# Mutating a helical minibinder against a TolC family protein

The target is a TolC family protein from a Latescibacteria bacterium, possibly a single domain of it.

Target sequence: MERAIRLEVRTAYINLRTAAERVKLSEKQVESARESYEAALGRYEVGVAPITEVIDAQVALSEGKVNHTRAVYDYLYAKAALDKAIGRTPYVGR

Starting binder, 86 residues: QKKSSSEEELEAYMKLIEILAKEIENLAKLLEELISSGASPEEIQRAYSLYQEAVALFAAVVARAKDDDDDDDDDEVRAARRAASF

Computed backbone of the complex, before any changes:
């Protein structure tokens, strides 16, 4: 019984850590997509890139933002699972 | 005075709802711009798929926020929602 509770807490902790890494990764992906969008816009404004390059970058930036919001939601879900697992095991609070 | 874990979680879900509402509105505007500017069918479809994803995520977060507000003992509901989210 104690081993099963410790496994639940350990699994929830690993899931939370993994979700936190995905939030950080998605933040970097949004920043990279924003930089690419601004670069594409700059090249378009000086006449060395077509508008389609800007449009592609804008859609990619939007995709990054939705993915980041999903990662944050998944993190909150994983945190709730860990909090619940901790609340069920008196030994974790030591 | 401390907030309960449920109150912090609800507050976080409410913030995500606000962010998603703005993301959905921005995607709708992007779709209008793509269509009016004559963007390729591929770009329009990609933006529409993103719009649909944001709406689905919005619905999932709203449902999670309602259940979190209701009861401390809804472990089974939270597990089912996690599976249904993805």
């Amino acid at each position: 019984m104690e081993r099963a509770i410790r496994l639940e807490v350990r699994t929830a902790y690993i899931n939370l850590r993994t979700a936190a890494e995905r939030v950080k990764l998605s933040e970097k992906q949004v920043e990279s997509a924003r930089e690419s969008y601004e670069a594409a816009l700059g090249r378009y404004e000086v006449g060395v890139a077509p508008i389609t390059e800007v449009i592609d970058a804008q859609v990619a930036l939007s995709e990054g933002k939705v993915n980041h919001t999903r990662a944050v939601y998944d993190y909150l879900y994983a945190k709730a699972a860990l909090d619940k697992a901790i609340g069920r095991t008196p030994y974790v609070g030591r | 005075q401390k907030k309960s874990s449920s109150e912090e979680e609800l507050e976080a879900y409410m913030k995500l709802i606000e962010i998603l509402a703005k993301e959905i509105e921005n995607l709708a505007k992007l779709l209008e711009e793509l269509i009016s500017s004559g963007a390729s069918p591929e770009e329009i479809q990609r933006a529409y798929s993103l719009y649909q994803e944001a709406v689905a995520l919005f619905a999932a977060v709203v449902a999670r926020a309602k259940d979190d507000d209701d009861d401390d003992d809804d472990d089974e509901v939270r597990a089912a929602r996690r599976a249904a989210s993805f």

The site is a helical face running from about Ile51 to Asp83 of the target, and binder helices 1 and 2 lie along it. All structures and outcomes here come from computation, not from measurement. Each variant is built on the current lead and compared with it, beginning with the starting design.

## The middle of the site

The binder bearing Glu23 to Leu is predicted to engage the target less tightly than the current lead does. On helix 1, Glu23 rests against target Lys65 and hydrogen-bonds to Thr69. Leucine cannot make that bond, which may be why the variant has no reliable pose.

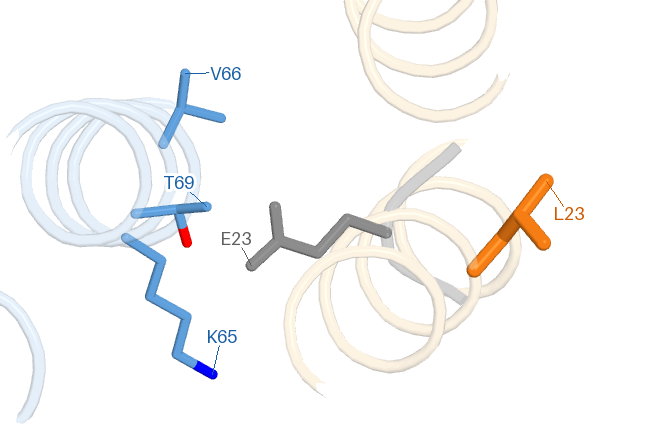
Glu23 to Leu beside target Lys65, Val66 and Thr69, with the old side chain gray, the new one orange and target residues blue. Each close-up shows one of several predicted models, with close polar atoms joined by dashes; the text counts only contacts that most of the models share.

Under Arg46 to Trp, computed affinity goes down. This helix 2 arginine lies against target Val59 and forms a salt bridge with Glu63. The variant's placement is uncertain, but a rigid, neutral ring is probably a poor substitute for a flexible, positive side chain.

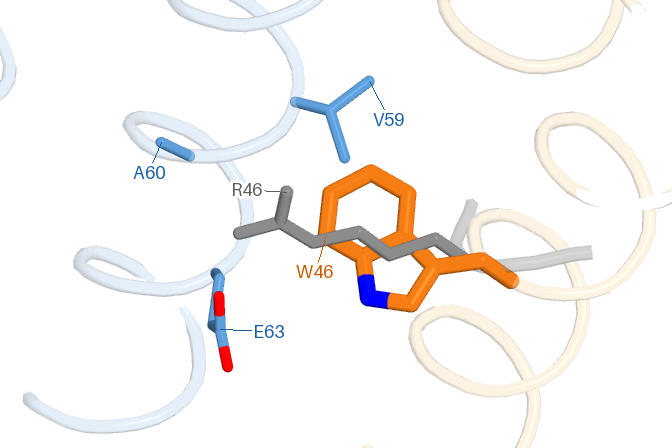
Arg46 to Trp, overlaid on the earlier pose, near target Val59 and Glu63.

Note on Glu23 to His with Leu50 to Asn: predicted binding goes down. No dependable pose emerges. Histidine removes the negative charge near target Lys65, and asparagine shortens and polarizes the helix 2 side chain covering Ser62 and Glu63. Either could be responsible.

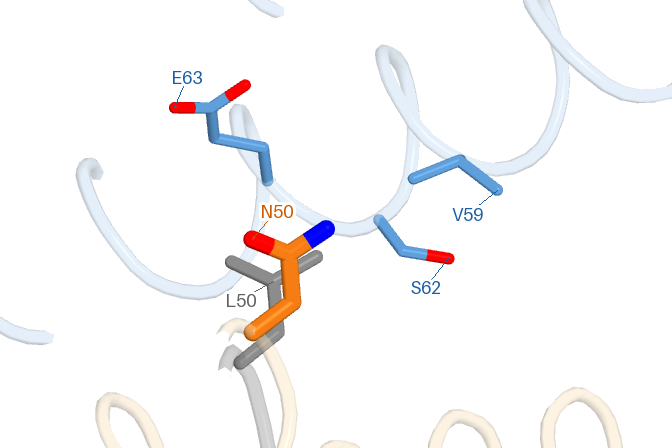
Leu50 to Asn, overlaid on the earlier pose, near target Val59, Ser62 and Glu63.

## Around target Tyr73

With Leu16 to Trp, the binder is expected to hold the target less tightly than the current lead does. Leu16 of helix 1 nestles among target Val72, Tyr73 and Leu76. The variant cannot be placed with confidence, and tryptophan may be too large for this hydrophobic patch.

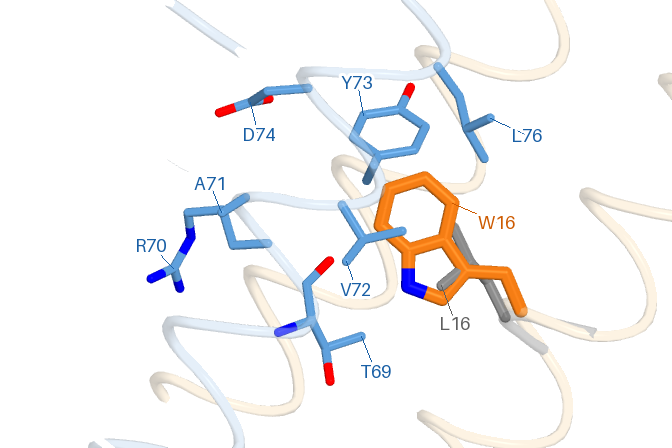
Leu16 to Trp, overlaid on the earlier pose, near target Val72, Tyr73 and Leu76.

Under Leu57 to Glu, modelled affinity falls. From helix 2, Leu57 contacts target Thr69, Arg70 and Tyr73. Glutamate might seem a partner for Arg70, yet no clear pose results. The position probably needs nonpolar packing, and burying a charge is costly.

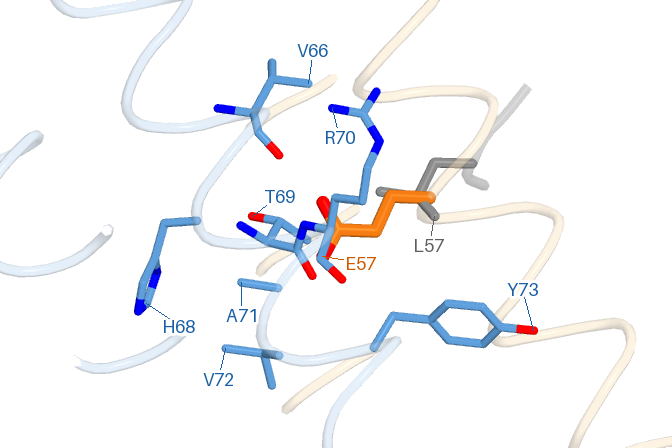
Leu57 to Glu, overlaid on the earlier pose, near target Thr69, Arg70 and Tyr73.

Note on Arg64 to Leu with Arg78 to Ala: predicted binding stays about level. Both are on helix 2, where position 78 has no steady target contact. Leu64 keeps arginine's contact with target Tyr73 but loses Tyr77. Elsewhere, binder Ala60 gains Tyr73, while Tyr13, Leu16 and Leu57 lose some packing and Glu9 nears the like-charged target Asp83. The lead is unchanged.

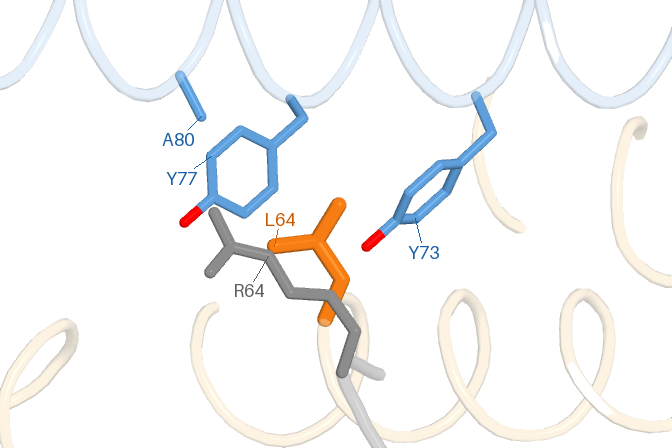
Arg64 to Leu near target Tyr73 and Tyr77.

The binder bearing Leu57 to Trp, Arg64 to Tyr and Phe86 to Asp is predicted to bind far less tightly than the current lead. Its pose is unresolved. The new rings replace side chains that both touch target Tyr73, so crowding is plausible. Phe86, in the terminal loop, has no lasting target contact.

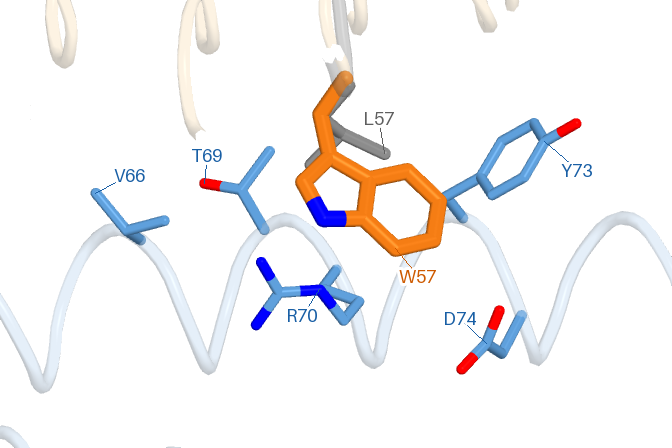
Leu57 to Trp, overlaid on the earlier pose, near target Thr69, Arg70 and Tyr73.

## The flanks, near target Val59 and Leu76

Under Ala12 to Tyr and Leu30 to Asn, computed affinity drops. On helix 1, Ala12 meets target Leu76, and Leu30 covers Gln58 and Val59. Added bulk at the first or lost hydrophobic surface at the second could explain the lack of a trustworthy pose.

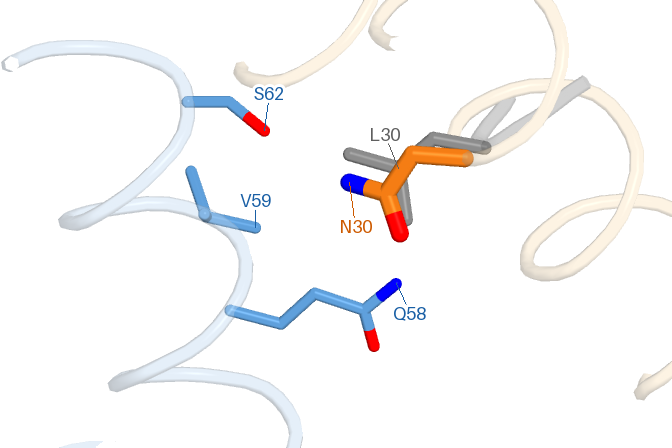
Leu30 to Asn, overlaid on the earlier pose, near target Gln58 and Val59.

Note on Glu43 to Leu: predicted binding goes up sharply. Glu43 of helix 2 sits close to target Asp56, negative against negative. Leucine removes that pairing and packs against Ile55 and Val59. Relieved repulsion and new hydrophobic contact probably both help, even though binder Tyr13 loses touch with target Tyr73. This variant becomes the current lead.

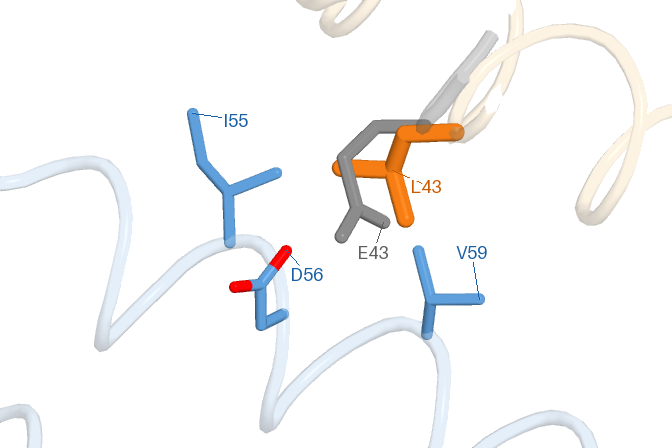
Glu43 to Leu near target Ile55, Asp56 and Val59.

The binder bearing Leu34 to Gln and Leu50 to Met is modelled as engaging less tightly than the current lead. Leu34 of helix 1 only grazes target Ile55 and Val59, whereas Gln34 settles against Ile55. Met50 keeps target Glu63 and trades Ser62 for Val66. Binder Leu27 gains Ser62 and Leu43 gains Asp56, so the contacts do not explain the decline.

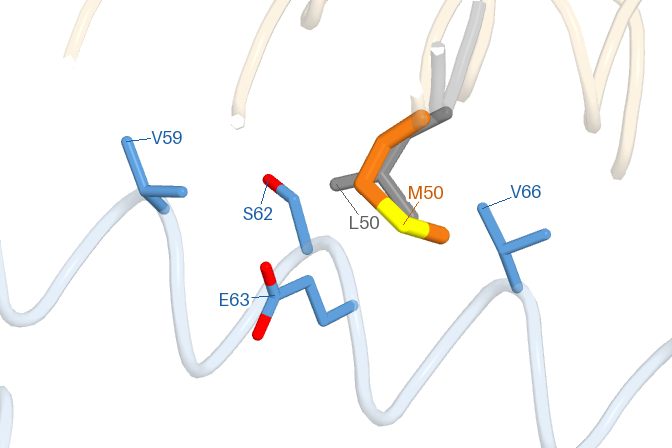
Leu50 to Met near target Ser62, Glu63 and Val66.

Under Leu34 to Phe, Arg46 to Thr and Glu53 to Lys, expected affinity falls steeply. No pose is convincing. Threonine cannot form the salt bridge with target Glu63. Position 53, on helix 2 against target Val66, turns positive near Arg70, and phenylalanine adds bulk near Ile55. Their effects cannot be separated.

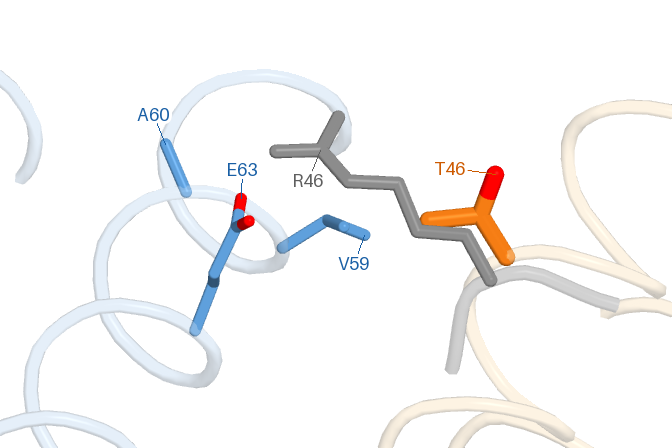
Arg46 to Thr near target Val59 and Glu63.

Note on Ala12 to Glu: computed binding stays put. Glutamate contacts target Leu76 as alanine does, perhaps through its carbon stem with the charge left in solvent. The lead keeps alanine.

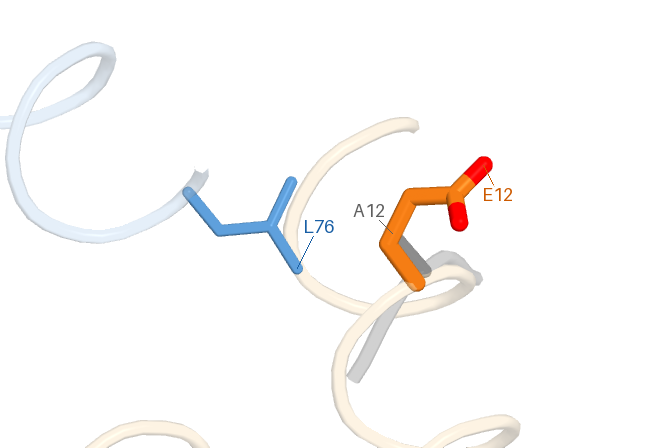
Ala12 to Glu beside target Leu76.

With Glu9 to Leu and Arg46 to Lys, the binder is predicted to engage more tightly than the current lead does. Glu9 of helix 1 merely brushes target Leu76 and Ala80, while Leu9 rests fully against Leu76, a natural hydrophobic partner. Lys46 preserves the Val59 contact and Glu63 salt bridge. Neither mutation is tested alone, and both pass into the new lead.

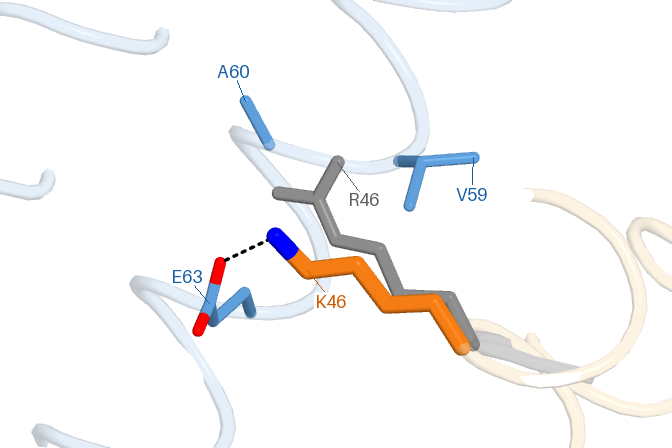
Arg46 to Lys near target Val59 and Glu63.

## Target Lys65 to Tyr73 and the rest of helix 2

Under Glu23 to Lys, Arg64 to Pro and Asp68 to Leu, modelled affinity plunges. The binder has no well-defined placement. Lys23 would put a positive charge beside target Lys65, and proline tends to break helices, here beside the target's Tyr73 and Tyr77. Asp68 makes no stable target contact. The cause remains open.

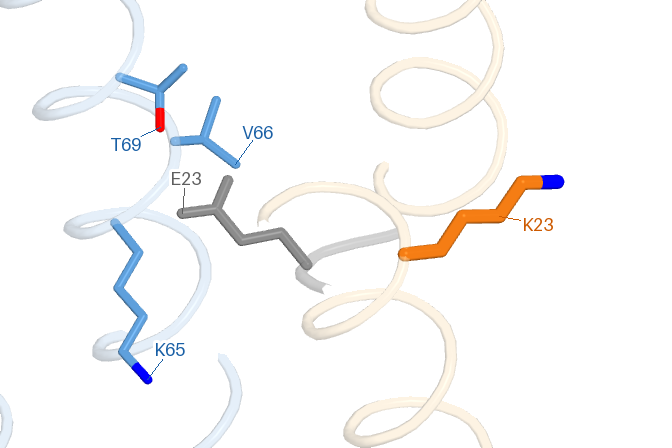
Glu23 to Lys near target Lys65 and Thr69.

Note on Ala12 to Val, Glu53 to Asp and Ala60 to Met: predicted binding goes far down. Val12 still meets target Leu76, and Met60 leans on Tyr73, which alanine only skims. The shorter Asp53 loses Val66 and scarcely reaches Arg70. That lost reach may matter, as may valine's and aspartate's weaker preference for helices, but no mutation is isolated.

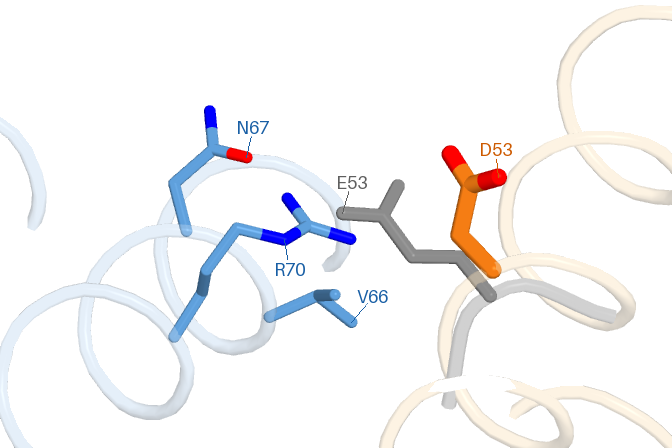
Glu53 to Asp near target Val66 and Arg70.

The binder bearing Tyr48 to Lys and Asp75 to Glu is expected to bind about as tightly as the current lead. Neither helix 2 position steadily touches the target before or after, which fits the result. Neither mutation is kept.

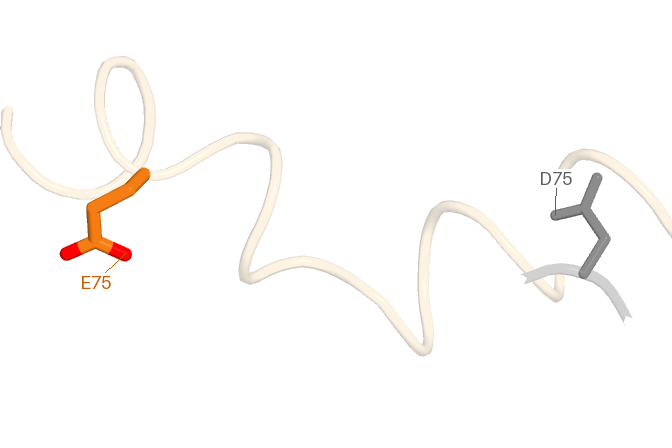
Asp75 to Glu, with the old binder overlaid on the new pose and no target residue close enough to draw.

## The rims, at target Ile55 and Tyr77

Under Ser37 to Ala, computed affinity holds steady. Ser37, late in helix 1, has only a glancing contact with target Ile55, so there seems little to lose. Alanine gives it up, binder Leu34 gains Val59, and the lead stands.

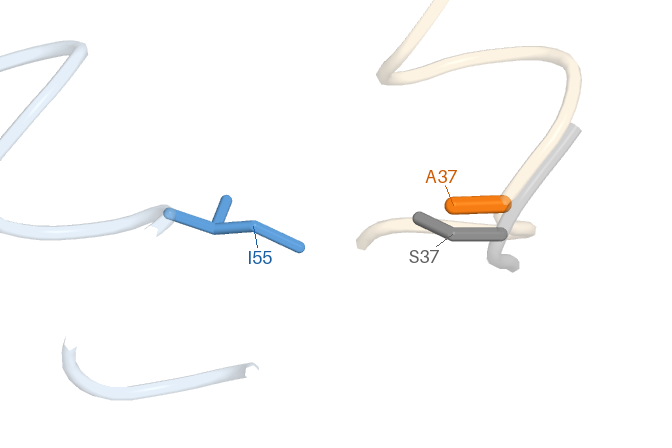
Ser37 to Ala near target Ile55.

Note on Glu33 to Lys, Ser37 to Leu and Arg64 to Gln: predicted binding goes up. Glu33 of helix 1 hardly reaches target Gln58, whereas Lys33 hydrogen-bonds to it. Leu37 lightly touches Ile51 and Ile55, and Gln64 retains both Tyr73 and Tyr77. Binder Leu34, Leu43 and Ala60 also gain contact with target Val59, Asp56 and Tyr73, respectively. The gain belongs to the set, which is carried forward.

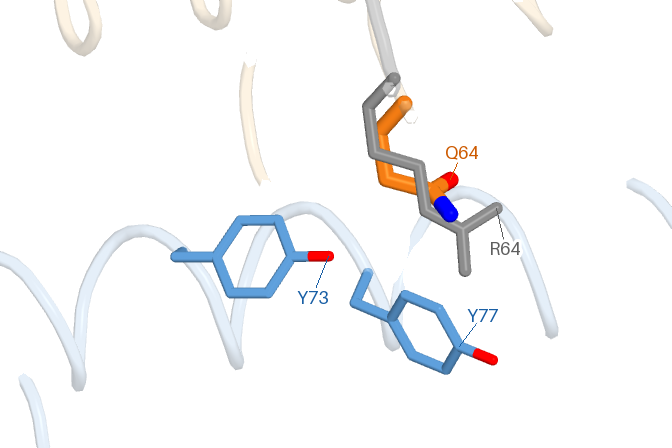
Arg64 to Gln near target Tyr73 and Tyr77.

## What the target wants

This last variant is the best overall, with a confidently modelled interface and far stronger predicted binding than the start. It carries Leu9, Lys33, Leu37, Leu43, Lys46 and Gln64.

Final sequence: QKKSSSEELLEAYMKLIEILAKEIENLAKLLEKLISLGASPELIQKAYSLYQEAVALFAAVVAQAKDDDDDDDDDEVRAARRAASF

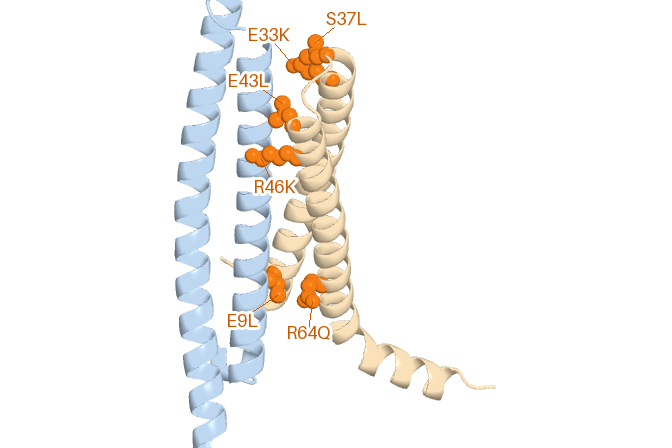
The final complex, with the target pale blue, the binder pale orange and side chains that differ from the start as orange spheres.

The predictions favor leucine-sized hydrophobic side chains along this face. Binder Leu43, Leu30 and Leu34 cover the target's Ile55 to Val59 stretch, with position 43 the clearest single gain. Leu50 covers Ser62 and Glu63. Leu16, Leu20 and Leu57 gather around target Thr69 and Tyr73, while Leu9, Ala12 and Tyr13 meet Leu76.

They also favor polar side chains matched to their partners: Glu23 by target Lys65 and Thr69, and lysine or arginine at 46 for Glu63. With less direct evidence, they favor Glu53 for Val66 and Arg70, and Lys33 for Gln58. Positions 12 and 64 accept some variation, and changes confined to positions away from the target make little difference.

The predictions argue against an acid near target Asp56, a charge at binder position 57, tryptophan at 16 or 46, and replacing Glu23.